Designing a minibinder against inosine-5'-monophosphate dehydrogenase

This site on inosine-5'-monophosphate dehydrogenase combines two kinds of chemistry. A mostly helical surface of leucine, isoleucine, valine, methionine and alanine sits beside a cluster of arginines. A binder has to displace water from the nonpolar part without paying too much for approaching the charges.

Target sequence: MKTVAQLLKLKDQKNQEVHQIKPDHMVLEALMKMAEKNVGALLVVENDEVLGIISERDYARKLVLHGRSSVGTPVRDIMVSPVITVNTHQTVDTCLGIMSDKRLRHLPVVEDGKLIGLLSIGDLVKEAIAEQAELIRQLEQYIRGE

Starting minibinder, 70 residues: GPFPEGELVPIKTEEELRRVIEEFLREEGREDDITDEELDRLVRILRRSYGVVLSARILRALVDEVIDRR

In silico complex, binder last:
Amino acid sequence: MKTVAQLLKLKDQKNQEVHQIKPDHMVLEALMKMAEKNVGALLVVENDEVLGIISERDYARKLVLHGRSSVGTPVRDIMVSPVITVNTHQTVDTCLGIMSDKRLRHLPVVEDGKLIGLLSIGDLVKEAIAEQAELIRQLEQYIRGE
Amino acid sequence: GPFPEGELVPIKTEEELRRVIEEFLREEGREDDITDEELDRLVRILRRSYGVVLSARILRALVDEVIDRR
Repeated sequence: MKTVAQLLKLKDQKNQEVHQIKPDHMVLEALMKMAEKNVGALLVVENDEVLGIISERDYARKLVLHGRSSVGTPVRDIMVSPVITVNTHQTVDTCLGIMSDKRLRHLPVVEDGKLIGLLSIGDLVKEAIAEQAELIRQLEQYIRGE
Repeated sequence: GPFPEGELVPIKTEEELRRVIEEFLREEGREDDITDEELDRLVRILRRSYGVVLSARILRALVDEVIDRR
């Protein structure tokens, strides 16, 4: 059972940083940054405070379907707020439970008041599937003997 | 049925999971959403046939992502 700390270390081997944007920047700027950094979401931060999360899904569902312009819509208007966070000691399964219970797709990781990282539902599901597949493999070896 | 019965075909990657979701949606004729009954069936199929245990709410979020990419 991996912890958040362990999962972030796996992501950090790809030189990942927590990408941010200000709430008064326009959605187009957020989309450009997501594309440039090859990420699906950004934290919305102002004065060192995490205010929300903006994602490609928010753009698709909140602007495109309603005919709004990414040039003229500020990030604060479509971001998910307020923010629920987790710490580095919590497990992948606990984080999946939080995402399930609160219907979240992203969890900022905060430790001692410091932003450490950002987890997506894809990150957590990928690890959960890998762990379940390994357990199945081990059980099959045990049942079949040596 | 669209899925093997009686044999476990383990899913090992998120990509494989998304492909199973895609096929399920195609066979149910769904383009916009999934009903609670269909979601519950998918939860059971994934567990029994593919060895994947995910809550209905997590699976719904993944299904929504698959639908959104169409």

All structures and binding outcomes here come from computation rather than measurement. Each variant is made from the running best, initially the starting design, and compared with it.

1. E14->K reverses a charge in binder helix 1, where the glutamate grazes target G122, K126 and I129. The result is a large predicted loss. No reliable pose emerges, though repulsion between the new lysine and target K126 is a plausible cause.

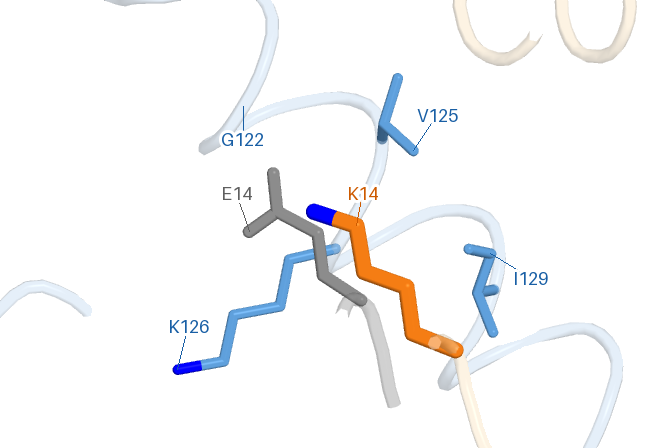
E14->K near target G122, V125, K126 and I129, with the old side chain gray, the new one orange and target residues blue. The close-ups each come from a single predicted structure, whose polar contacts are dashed; some don't hold up in repeat predictions, and the text doesn't count them.

2. L17->Y replaces a helix 1 leucine that rests against target I129. Predicted affinity is lower. The tyrosine keeps that contact and hydrogen-bonds to target Q132, but the binder shifts. Its K12 and E14 gain contacts while its I58 leaves target S100 and I121, suggesting that accommodating the ring costs more valuable packing elsewhere.

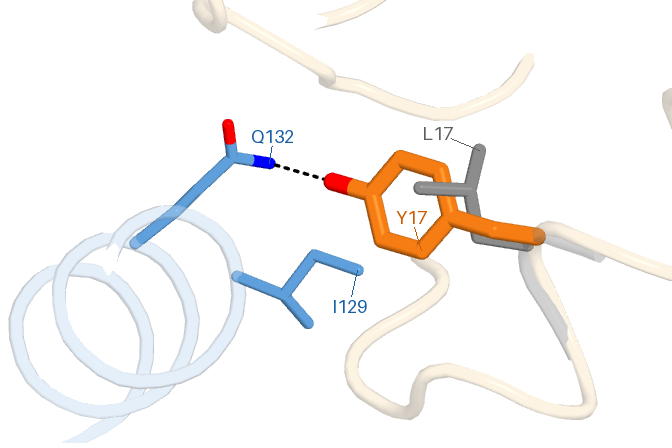
L17->Y beside target I129 and Q132, with the old binder superimposed on the new pose.

3. D68->N neutralizes a helix 3 aspartate that forms a salt bridge with target R57. The variant is predicted to bind much worse and cannot be placed with confidence. Asparagine is nearly the same size, so the missing charge is the likely explanation.

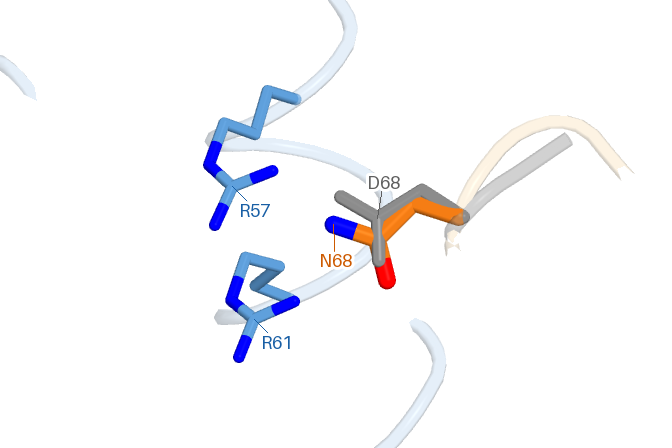
D68->N with target R57 and R61.

4. V53->P alters a binder loop residue whose backbone hydrogen-bonds to target Q132. This is predicted to be very harmful, and the binding mode becomes uncertain. Proline has no amide hydrogen and restricts the backbone, either of which could disrupt that bond.

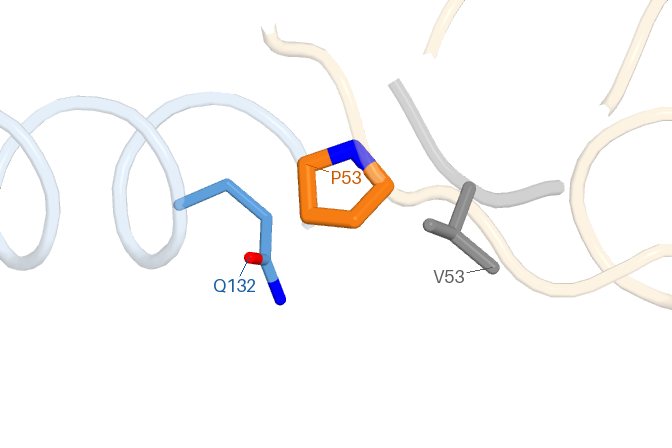
V53->P beside target Q132.

5. I11->P changes a loop residue in light contact with target I129 and A133. Predicted affinity is far lower, with no dependable pose. Such slight contacts hardly explain the drop, but proline may distort the loop that presents binder P10 and K12.

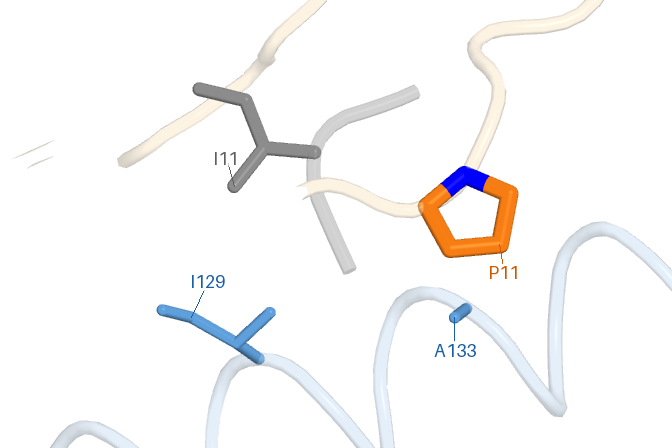
I11->P near target I129 and A133.

6. T13->S/I58->V/D64->L/E65->Y changes one loop position and three in helix 3. Binder T13 brushes target I129, and binder I58 sits against target L96, M99, S100 and I121. Both acids pair with target R105, and binder D64 also pairs with target R57. A large predicted loss follows, leaving no trustworthy pose. Removing salt bridges and shortening the isoleucine could both hurt, but their effects cannot be separated.

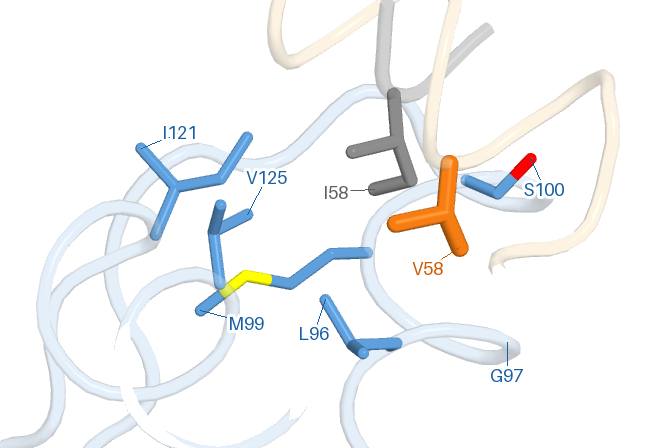
I58->V among target L96, M99, S100, I121 and V125.

7. E14->Q puts a neutral amide in place of the glutamate near target G122, K126 and I129. The variant is predicted to bind far worse, without a convincing pose. Since glutamine and lysine both fare badly, the negative charge itself probably matters, perhaps through attraction to target K126.

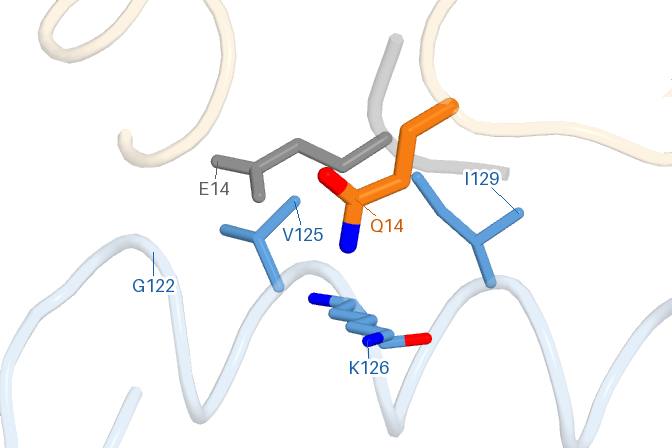
E14->Q near target G122, V125, K126 and I129.

8. P10->Y/T13->Y/V52->Y/D64->S introduces three loop tyrosines and removes a helix 3 acid. Binder P10 lies against target I136, binder T13 and V52 skim target I129 and Q132 respectively, and the acid pairs with target R57 and R105. Predicted affinity is much lower, and the complex is poorly defined. Crowding, lost charge pairing or both may be responsible.

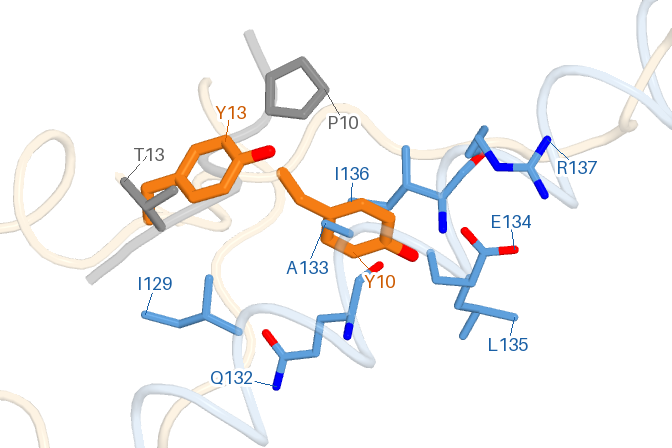
P10->Y/T13->Y near target I129, Q132, A133 and I136.

9. K12->Y swaps a loop lysine that contacts target A133 for an aromatic residue. The substitution is predicted to be strongly harmful. There is no reliable structure to explain why, although a rigid ring may not fit where a flexible chain does.

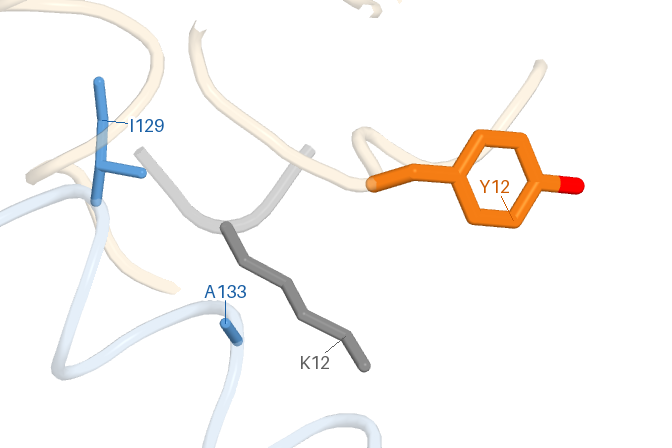
K12->Y with target I129 and A133.

10. P10->I replaces the loop proline resting on target I136. This gives a predicted gain and becomes the running best. The isoleucine reaches target A133 as well as I136, so it probably covers more of this nonpolar helix face.

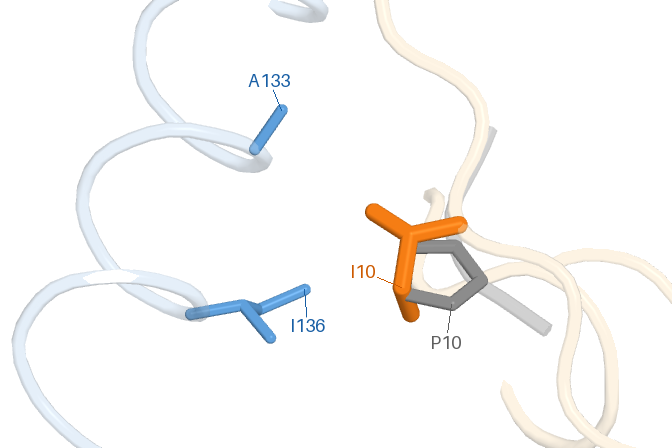
P10->I beside target A133 and I136.

11. T13->F enlarges the loop threonine that just reaches target I129. The predicted loss is large, and no pose is well supported. Every variant that changes this threonine has fared badly, but only this one isolates the position. The ring may be too bulky, or threonine may help organize the start of helix 1.

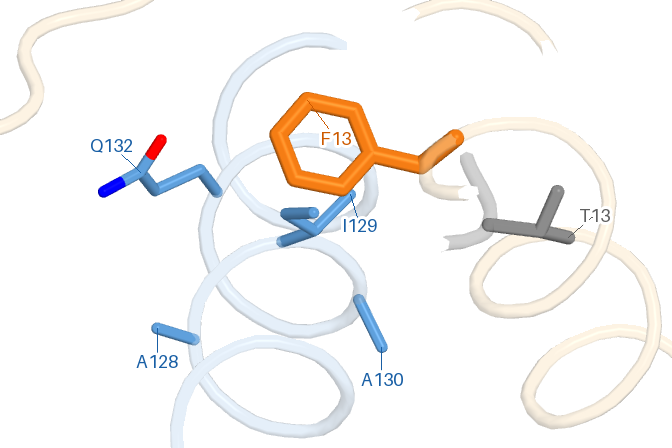
T13->F near target A128, I129, A130 and Q132.

12. R57->E reverses the charge of the binder's own R57, which sits in helix 3 against target S100 and close to target R103. The variant is predicted to bind better and is carried forward. The glutamate keeps the S100 contact, lies against R103 and forms a salt bridge with it. Turning repulsion into attraction apparently outweighs the loss of a backbone hydrogen bond between binder A61 and target R105.

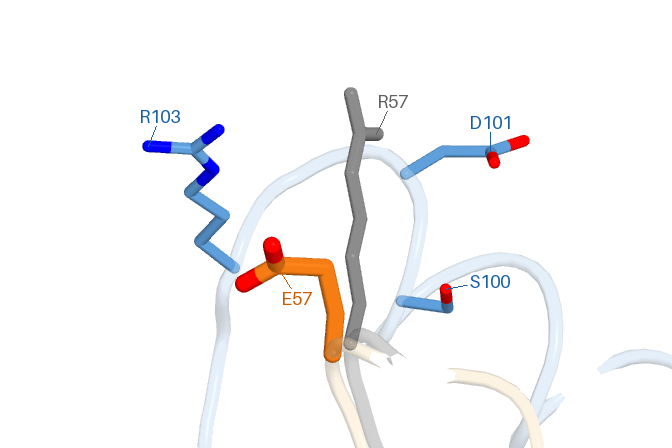
Binder R57->E with target S100, D101 and R103.

13. V52->H changes a loop valine with only a glancing contact to target Q132. Predicted affinity is far lower, and the binder's placement is uncertain. The contacts do not explain this, though valine may support the loop's shape.

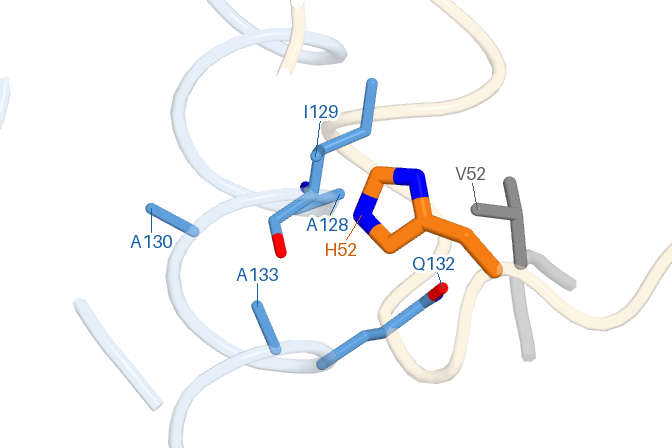
V52->H near target A128, I129, Q132 and A133.

14. S55->N lengthens a loop residue that hydrogen-bonds to target S100. Predicted affinity is essentially unchanged, so the running best keeps serine. Asparagine also bonds to S100, which probably explains the tolerance, although binder E57 loses its packing against target R103.

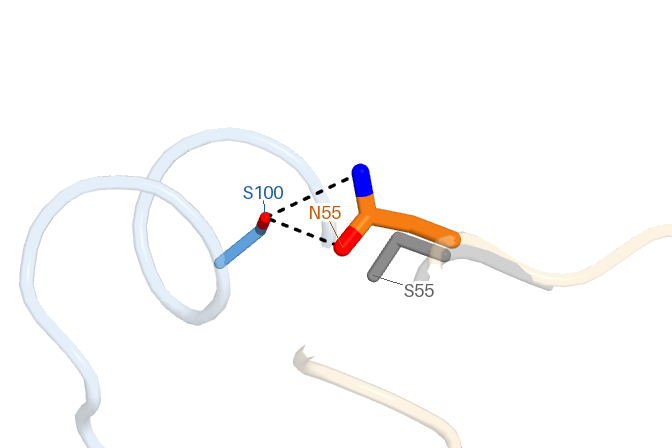
S55->N beside target S100.

15. E7->R/V53->Y/A61->M/D64->E spans the loops and helix 3. Binder E7 has no persistent contact, and V53 bonds through its backbone to target Q132. Binder A61 touches target R105, while the aspartate pairs with target R57 and R105. The combination is predicted to be helpful, and all four enter the running best. The methionine lies against target R103, L104, R105 and I121 and restores the backbone bond to R105. The tyrosine keeps its backbone bond and adds packing on Q132. The longer acid pairs with target R57, R103 and R105, and binder E65 regains its bridge to R105. On the other side, binder R7 approaches the like-charged target R144, and binder S55 loses its hydrogen bond. Fuller packing and wider charge pairing likely drive the gain, but no single substitution can be credited.

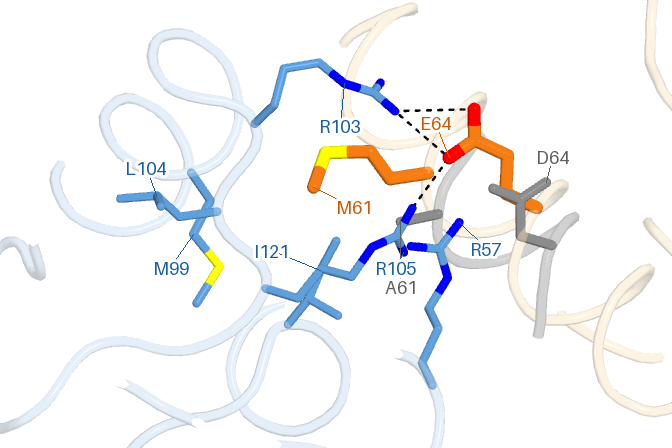
A61->M/D64->E among target R57, M99, R103, L104, R105 and I121.

16. E65->D shortens a helix 3 acid paired with target R105. It is predicted to be harmless but offers no advantage and is not kept. The aspartate bridges target R57 and R105, while binder M61 loses touch with target L104. These changes may cancel, or charge may matter more than length here.

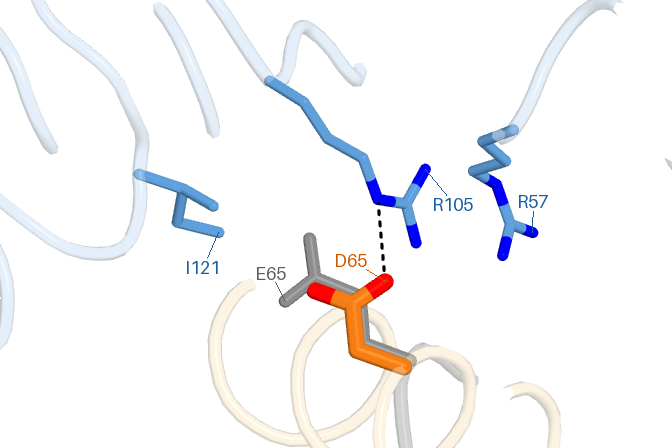
E65->D with target R57, R105 and I121.

17. R18->V removes a helix 1 arginine that grazes target G122. The variant is predicted to bind about equally well, and the running best stands. Valine makes no lasting contact, binder S55 recovers its bond to target S100, and binder M61 leaves target L104. Position 18 seems to contribute little.

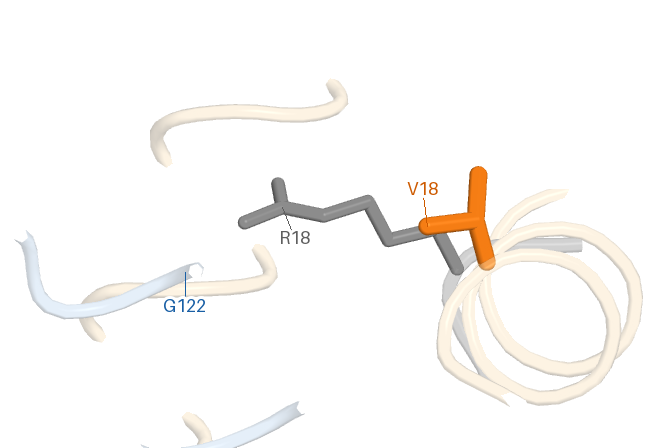
R18->V near target G122.

18. G6->N/E31->P/E57->R/M61->A changes two loop residues without steady target contacts and reverts two in helix 3. Binder E57 touches target S100 and pairs with R103, while binder M61 covers target R103, L104, R105 and I121. The outcome is a predicted loss. The arginine touches target S100 and R103 and hydrogen-bonds to the backbone of S100 and D101, and binder S55 regains its bond. Alanine retains only the backbone bond to target R105, and the new loop residues stay clear of the target. The lost salt bridge and methionine packing probably outweigh the added hydrogen bonds, though the loop substitutions could contribute.

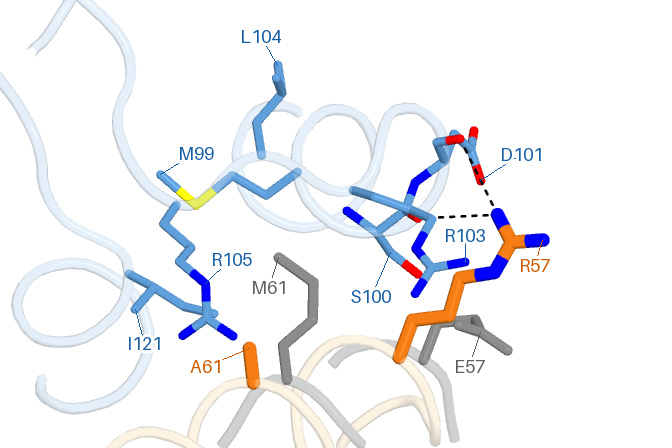
E57->R/M61->A among target S100, D101, R103, L104, R105 and I121.

19. G51->Y adds a ring at a loop glycine lightly touching target Q132 and I136. Predicted affinity is much lower, with no credible pose. The loop may need glycine's backbone freedom or simply lack room for tyrosine.

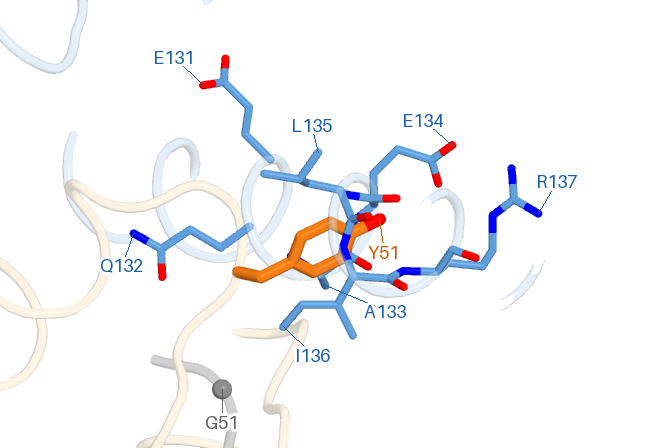
G51->Y near target Q132, A133, L135 and I136.

The best design overall is variant 15, which carries E7->R/P10->I/V53->Y/R57->E/A61->M/D64->E. It is predicted to bind far better than the start, and its interface is modelled with confidence.

Final sequence: GPFPEGRLVIIKTEEELRRVIEEFLREEGREDDITDEELDRLVRILRRSYGVYLSAEILRMLVEEVIDRR

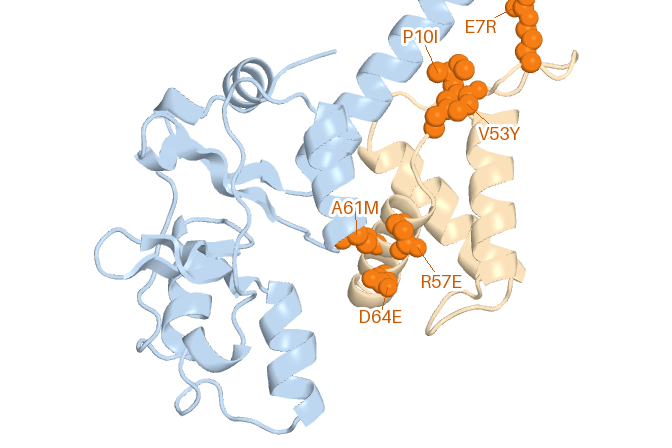
The final complex, with the target pale blue, the binder pale orange and side chains that differ from the start as orange spheres.

For this target, the predictions favor a helix 3 that combines nonpolar packing with acids. Binder I58, M61 and L62 together cover target L96, M99, L104, I121 and V125. Binder E57, E64, E65 and D68 pair with the cluster of target R57, R61, R103 and R105. Single substitutions support negative charge at binder positions 57 and 68, and either acid serves at 65. Binder E14, near target K126, also appears to need its charge.

Along target I129 to I136, the predictions favor aliphatic side chains at binder positions 10 and 17, plus a residue at 53 that preserves the backbone bond to target Q132. Binder positions 18 and 55 tolerate the substitutions tried. The changes to avoid, by these predictions, are removing the interface acids, placing proline at 11 or 53, and introducing aromatic rings at 12, 13, 17, 51 or 52. Several of those positions scarcely contact the target, so a light contact does not mean that a residue is free to change.